Client: How does an antibody grip a helical surface where small hydrophobic side chains lie among acids, amides and arginines? My target is the P-II family nitrogen regulator from Bradyrhizobium.

Target sequence: MTKYHLKKRIDIVVEAPLTRTLANQLDAANVPGYSVLPILEGRGMINAWTSEGQVSNSANMVAMFCVVDPAQVDAVIEAVLGVIRDRIGFVTIADVLVVRPERF

Starting antibody Fv: VH: QVQLQQSGADLVRPGASVKLSCTASGFDVKTENMHWVKQRPEQGLEWIGRIFALAGNTKYAPKFQDKATLTADTSSNTAYLQLSSLTSEDTAVYYCGRGVLLDSWGQGTTLTVSS VL: DIVMTQSQKLMSTSVGDRVSITCKASQIIEEELAWYQQKPGQSPKPLIYLASYRHTGVPDRFTGSGSGTDFTLTINNVQSDDLADYFCLQTYSYPWTFGAGTKLELK

Consultant: It has to cover the nonpolar patches while finding partners for the polar groups around them. All structures and binding effects here are computed from modelled interfaces, not measured. Numbering runs sequentially along each chain, without an antibody scheme. Binder residues are marked heavy or light; the rest are the target's.

Client: Is heavy F52W/N57H/V100K expected to keep, gain or lose binding? Heavy Phe52 covers Ala28, Ala29 and Ala79, heavy Asn57 touches Ala28 and hydrogen-bonds to Asn30, and heavy Val100 rests against Gln25, Gly82 and Val83.

Consultant: It is likely to lose a great deal. No reliable pose emerges, so contacts cannot explain why. Extra bulk or a buried charge may suit these small residues poorly.

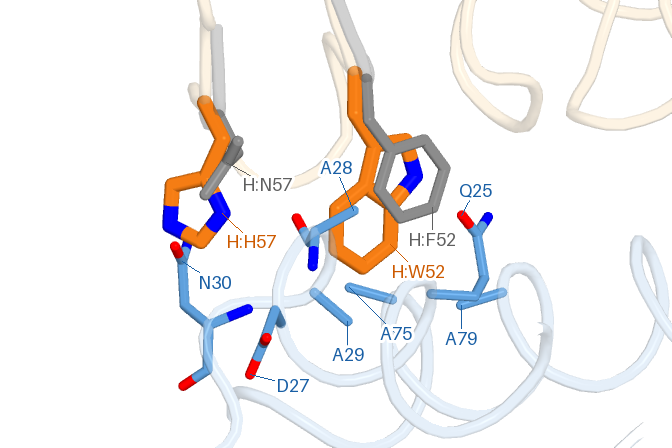
Heavy F52W/N57H laid onto the parent pose near Ala28, Ala29 and Asn30, with old side chains gray, new ones orange and target residues blue. Each close-up shows one of several predicted models, with close polar atoms joined by dashes; some don't hold up in repeat predictions, and the text doesn't count them.

Client: Heavy Arg98 sits near the like-charged Arg85, heavy Asp103 salt-bridges to that arginine, and light Tyr49 hydrogen-bonds to Arg87. True or false: heavy R98V/D103H with light Y49S would favor binding.

Consultant: False; predicted binding is about the same. Heavy His103 touches Arg85, but the bridges from this position and heavy Glu32 disappear, and light Ser49 hardly reaches Arg87. Relieving repulsion may offset the lost attractions.

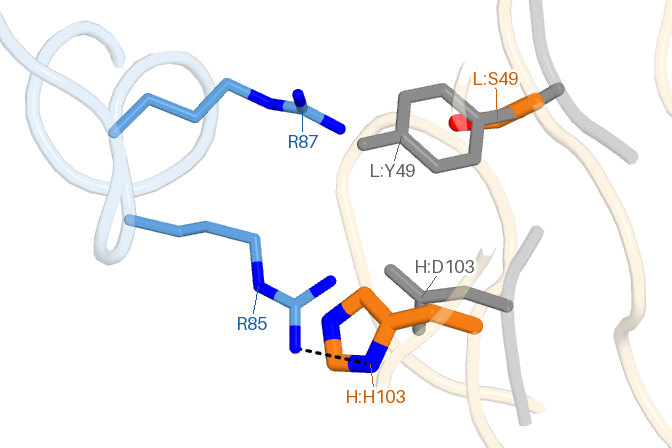
Heavy D103H and light Y49S beside Arg85 and Arg87.

Client: Can heavy R50H, in CDR-H2, be regarded as beneficial? The arginine only grazes Ala28.

Consultant: No, it is predicted to be detrimental. Histidine also grazes Ala28. Elsewhere, heavy Lys59 gains a salt bridge to Asp27, while light Glu30 loses its bridge to Arg20 and heavy Leu101 leaves Thr21. The cost may therefore be indirect.

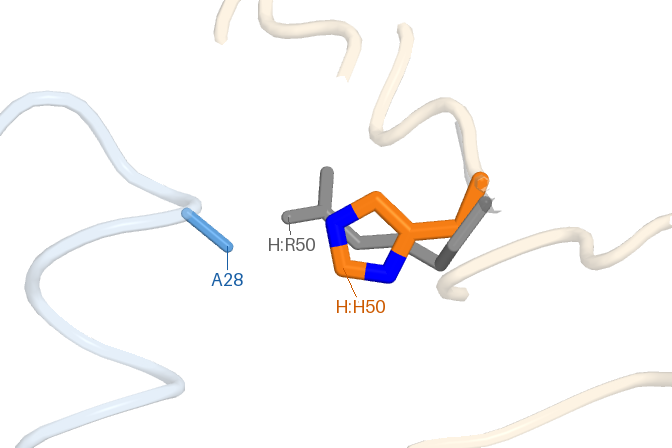
Heavy R50H beside Ala28.

Client: How would heavy N33T/D103Q with light E30Q change engagement? The original residues respectively hydrogen-bond to Gln25 and pair with Arg85 and Arg20.

Consultant: It greatly weakens modelled engagement. Heavy Thr33 keeps the hydrogen bond, but neither glutamine can form a salt bridge. Removing two acids facing arginines, with heavy Arg98 still present, may be costly, though no swap is isolated.

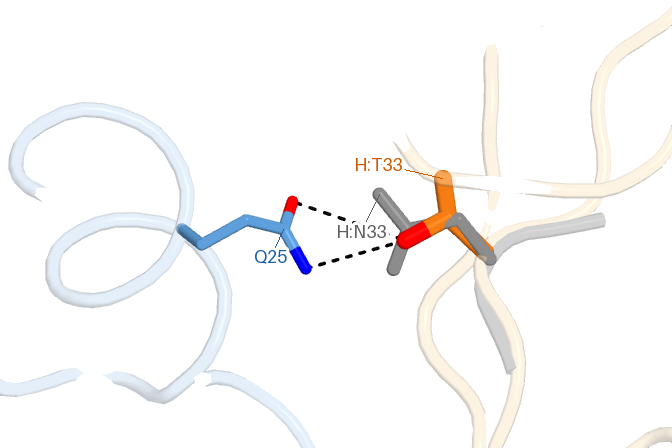
Heavy N33T beside Gln25.

Client: What verdict would you give heavy V100L? This is the CDR-H3 valine against Gln25, Gly82 and Val83.

Consultant: Unfavorable; predicted binding drops sharply. Leucine keeps Gln25 and Val83 but trades Gly82 for Thr21, which heavy Leu101 no longer touches. I infer that this spot needs a compact side chain, and hydrophobicity alone is insufficient.

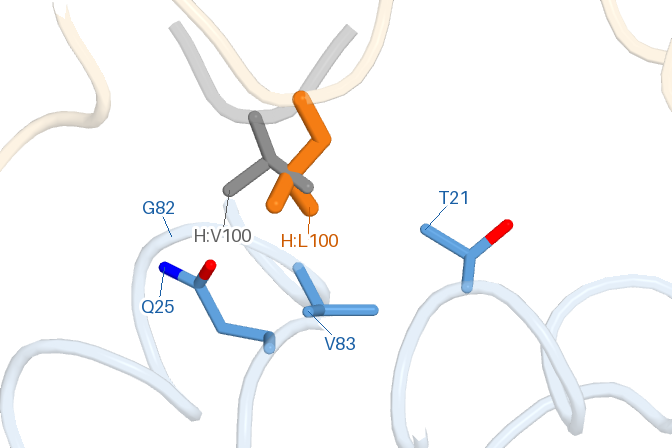
Heavy V100L among Thr21, Gln25, Gly82 and Val83.

Client: Should heavy G99E with light T91S/Y92W keep, gain or lose binding? Heavy Gly99 skims Arg85, light Thr91 skims Asn24, and light Tyr92 lies against Arg20.

Consultant: It is likely to lose binding heavily. Heavy Glu99 and light Trp92 add backbone hydrogen bonds to Arg85 and Arg20, respectively. However, CDR-H3 loses packing against Gln25 and Thr21, and light Glu30 loses its bridge. Replacing glycine may distort the loop, although the other swaps could contribute.

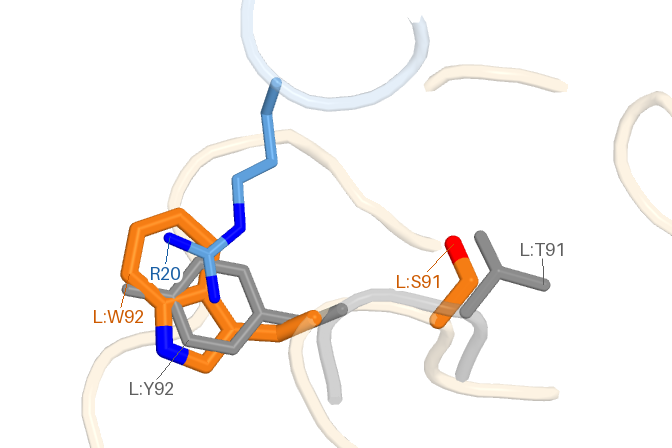
Light T91S/Y92W with Arg20.

Client: Heavy Leu54 touches Ala75 and Glu78, heavy Leu101 touches Thr21, and light Tyr92 touches Arg20. True or false: heavy L54W/L101I with light Y92V would improve on the parent sequence.

Consultant: False; it is expected to disfavor binding. Heavy Trp54 adds Asp74, and light Val92 keeps Arg20 while gaining a backbone hydrogen bond to Asn24. Heavy Ile101 leaves Thr21, which heavy Val100 picks up. The additions may not repay that rearrangement.

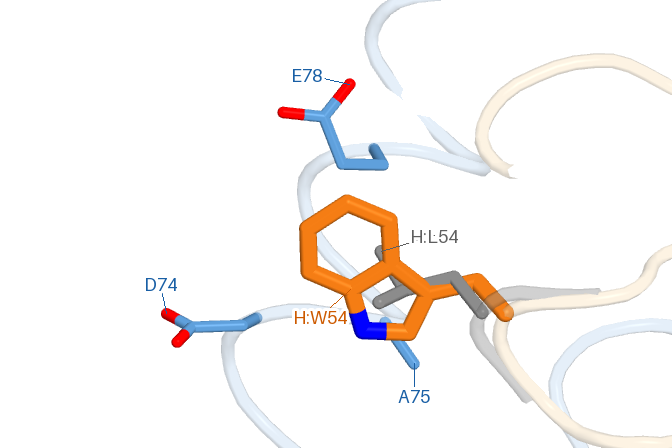
Heavy L54W beside Asp74, Ala75 and Glu78.

Client: Is heavy G99R with light E32Q/Y92L beneficial? The glycine skims Arg85, both light residues touch Arg20, and light Glu32 also hydrogen-bonds to Thr21.

Consultant: No, it is predicted to be severely detrimental. The antibody adopts a different pose, with heavy Arg99 bridging to Glu78 and both light positions leaving Arg20. A new salt bridge apparently cannot make up for the displaced contacts.

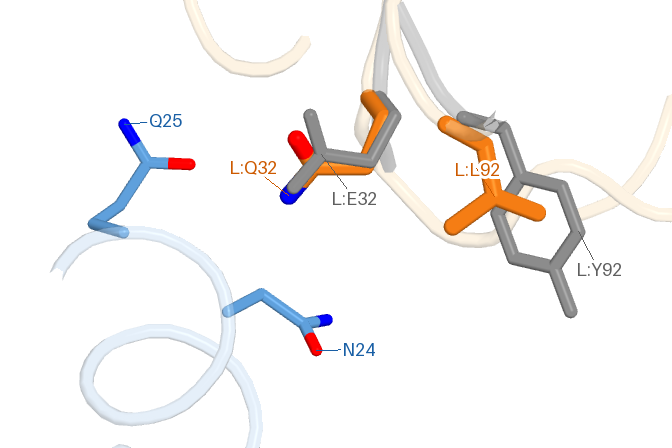
Light E32Q/Y92L near Asn24 and Gln25, with the parent laid onto the variant's pose.

Client: How would light E32N alone change engagement? That CDR-L1 glutamate leans on Arg20 and hydrogen-bonds to both the backbone and side chain of Thr21.

Consultant: It strengthens predicted engagement, and this variant becomes the parent sequence. Asparagine stays against Arg20, yet the Thr21 bonds and the light Glu30 bridge vanish. The contacts don't explain the gain; perhaps a short, neutral side chain is easier to bury here.

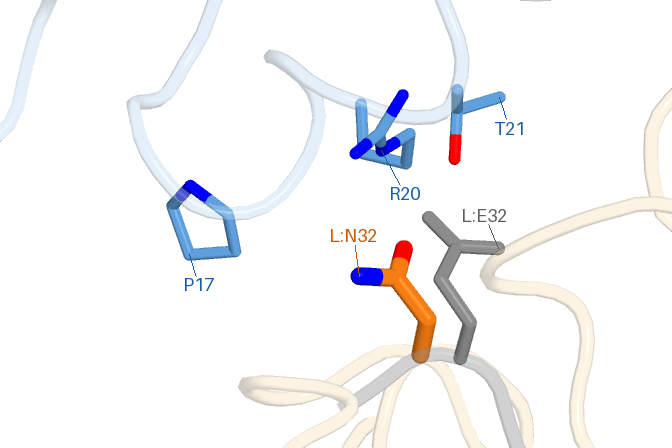
Light E32N among Pro17, Arg20 and Thr21.

Client: What is your verdict on heavy R50N/F52L/D103E? In this parent, heavy Arg50 grazes Ala28, heavy Phe52 covers Ala28, Ala29, Glu78 and Ala79, and heavy Asp103 pairs with Arg85.

Consultant: Unfavorable; computed binding goes down. Heavy Glu103 preserves the bridge, but heavy Asn50 makes no lasting contact and heavy Leu52 retains only Ala28. Heavy Asn57 also loses its bond to Asn30. A flat ring probably spans the alanines better, though the swaps are not separated.

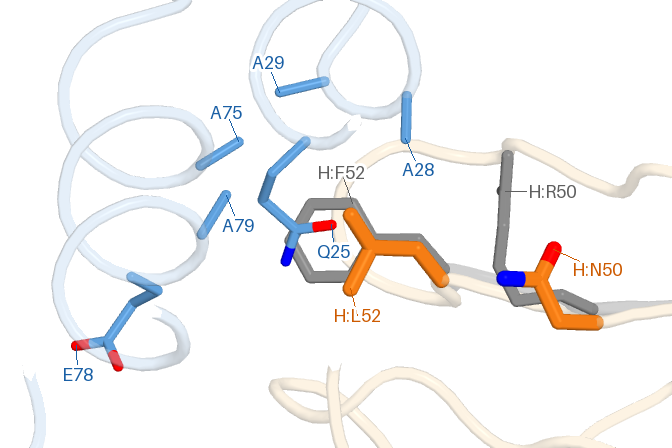
Heavy R50N/F52L near Ala28, Ala29, Glu78 and Ala79.

Client: Light Glu30 now only brushes Arg20. Would light E30D keep, gain or lose binding?

Consultant: It is likely to keep it, and the parent sequence stays. The shorter aspartate has no persistent contact, but there was presumably little left to lose.

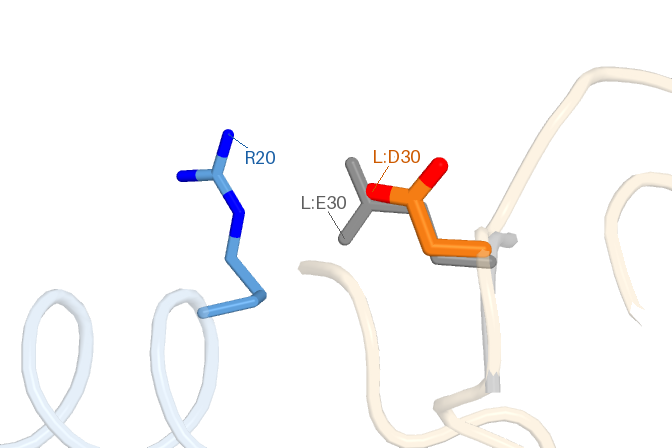
Light E30D beside Arg20.

Client: Light Tyr92 now lies against Arg20, hydrogen-bonds to it, and makes a backbone hydrogen bond to Asn24. True or false: light Y92W would favor binding.

Consultant: False; predicted binding is essentially unaffected, so tyrosine stays. Tryptophan also lies against Arg20, with backbone bonds to Arg20 and Asn24. Either ring seems able to support the arginine.

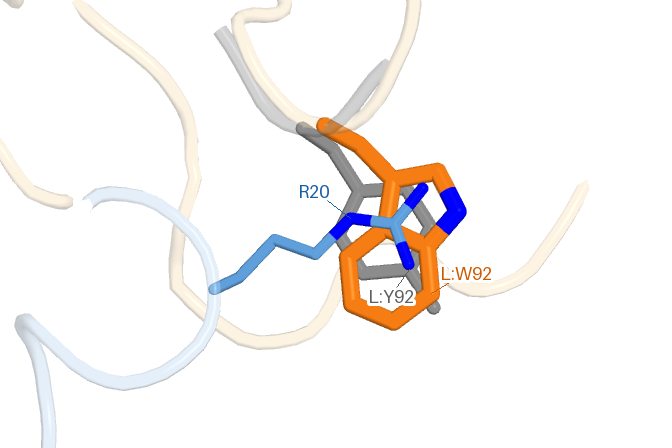
Light Y92W beside Arg20.

Client: Can heavy L54I/V100P with light S93D be considered beneficial? The leucine touches Ala75 and Glu78, the valine meets Gln25, Gly82 and Val83, and the serine has no stable partner.

Consultant: Yes, it is predicted to be beneficial, and all three swaps enter the parent sequence. Heavy Ile54 adds Asp74, heavy Pro100 keeps the valine's contacts, and light Asp93 salt-bridges to Arg20 from CDR-L3. Charge pairing and a compact, stiffer CDR-H3 could both help, but their shares are unknown.

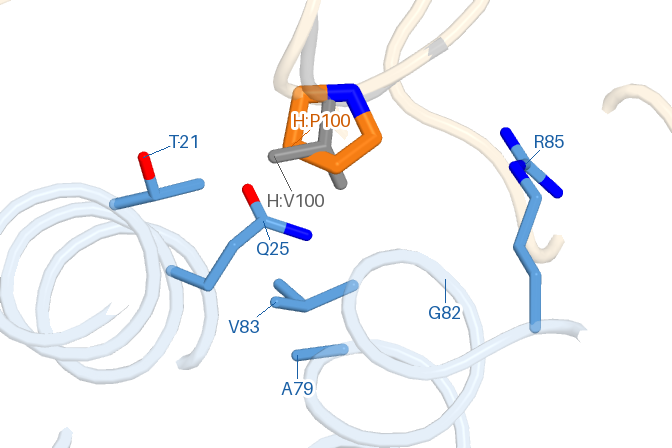
Heavy V100P near Gln25, Gly82 and Val83.

Client: How would light Y53W/Y92W/W96F change engagement? Light Tyr53 just brushes Glu15, Pro17 and Glu52, light Tyr92 engages Arg20 and Asn24, and light Trp96 has no consistent contact.

Consultant: It strengthens modelled engagement, and all three are carried forward. Light Trp53 spreads over Glu15, Pro17, Leu18 and Arg87, while light Tyr49 gives up packing against Arg87. Contacts at the other two swapped positions are unchanged, and heavy Pro100 gains Thr21. The broader CDR-L2 ring is a plausible contributor, though it is not isolated.

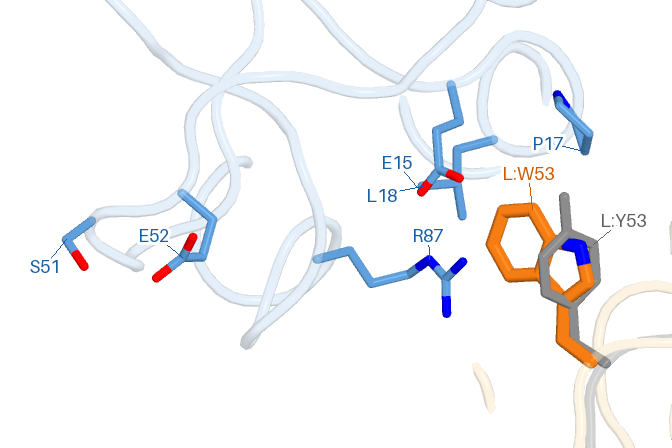
Light Y53W among Glu15, Pro17, Leu18 and Arg87.

Client: What verdict would you give light N32H/L50I/W53Q? Light Asn32 touches Arg20, light Leu50 meets Pro17 and Leu18, and light Trp53 covers the patch you just described.

Consultant: Unfavorable; expected binding falls. Light His32 adds a hydrogen bond to the Pro17 backbone and light Ile50 keeps its partners, but light Gln53 loses hold of the target. Uncovering that patch probably outweighs the added bond.

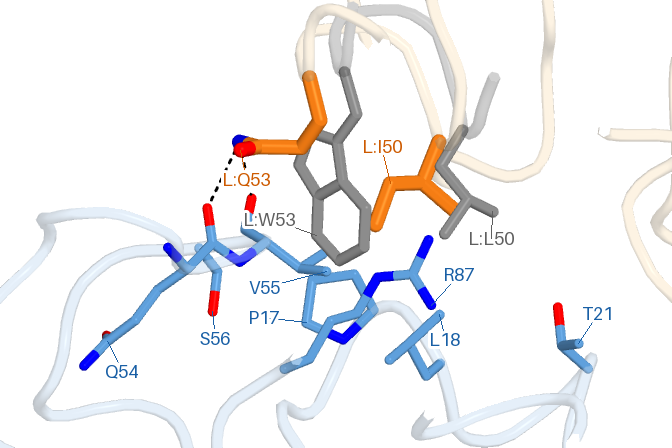
Light L50I/W53Q near Pro17, Leu18 and Arg87.

Client: Which design comes out best overall?

Consultant: The one carrying heavy L54I/V100P and light E32N/Y53W/Y92W/S93D/W96F. Its predicted binding is far better than the starting design's, and its interface is modelled with confidence.

Final sequence: VH: QVQLQQSGADLVRPGASVKLSCTASGFDVKTENMHWVKQRPEQGLEWIGRIFAIAGNTKYAPKFQDKATLTADTSSNTAYLQLSSLTSEDTAVYYCGRGPLLDSWGQGTTLTVSS VL: DIVMTQSQKLMSTSVGDRVSITCKASQIIEENLAWYQQKPGQSPKPLIYLASWRHTGVPDRFTGSGSGTDFTLTINNVQSDDLADYFCLQTWDYPFTFGAGTKLELK

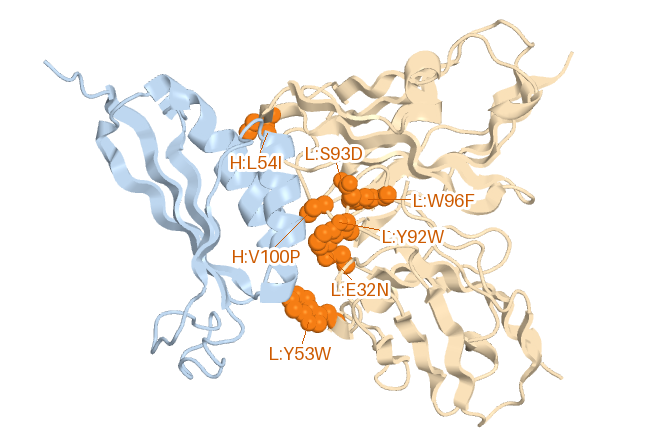
The final complex, with the target pale blue, the binder pale orange and side chains that differ from the start as orange spheres.

Client: So what does this target want from a binder?

Consultant: On the heavy chain, the predictions favor phenylalanine at 52 over the alanines, an aliphatic residue such as isoleucine at 54, and compact proline or valine at 100 against Gly82 and Val83. Around them, heavy Asn33 and Asn57 supply hydrogen bonds, heavy Leu101 meets Thr21, and heavy Glu32 and Asp103 pair with Arg85.

On the light chain, they favor surrounding Arg20 with asparagine at 32, an aromatic at 92 and an acid at 93, while tryptophan at 53 covers Pro17 and Leu18. Only light E32N shows a predicted gain alone; the other gains come in groups.

Avoid leucine at heavy 100 and histidine at heavy 50. Grouped swaps also argue, less firmly, against charged replacements for heavy Gly99 and against removing the rings at heavy 52 or light 53. In these predictions, an extra hydrogen bond or salt bridge seldom pays when existing packing is lost.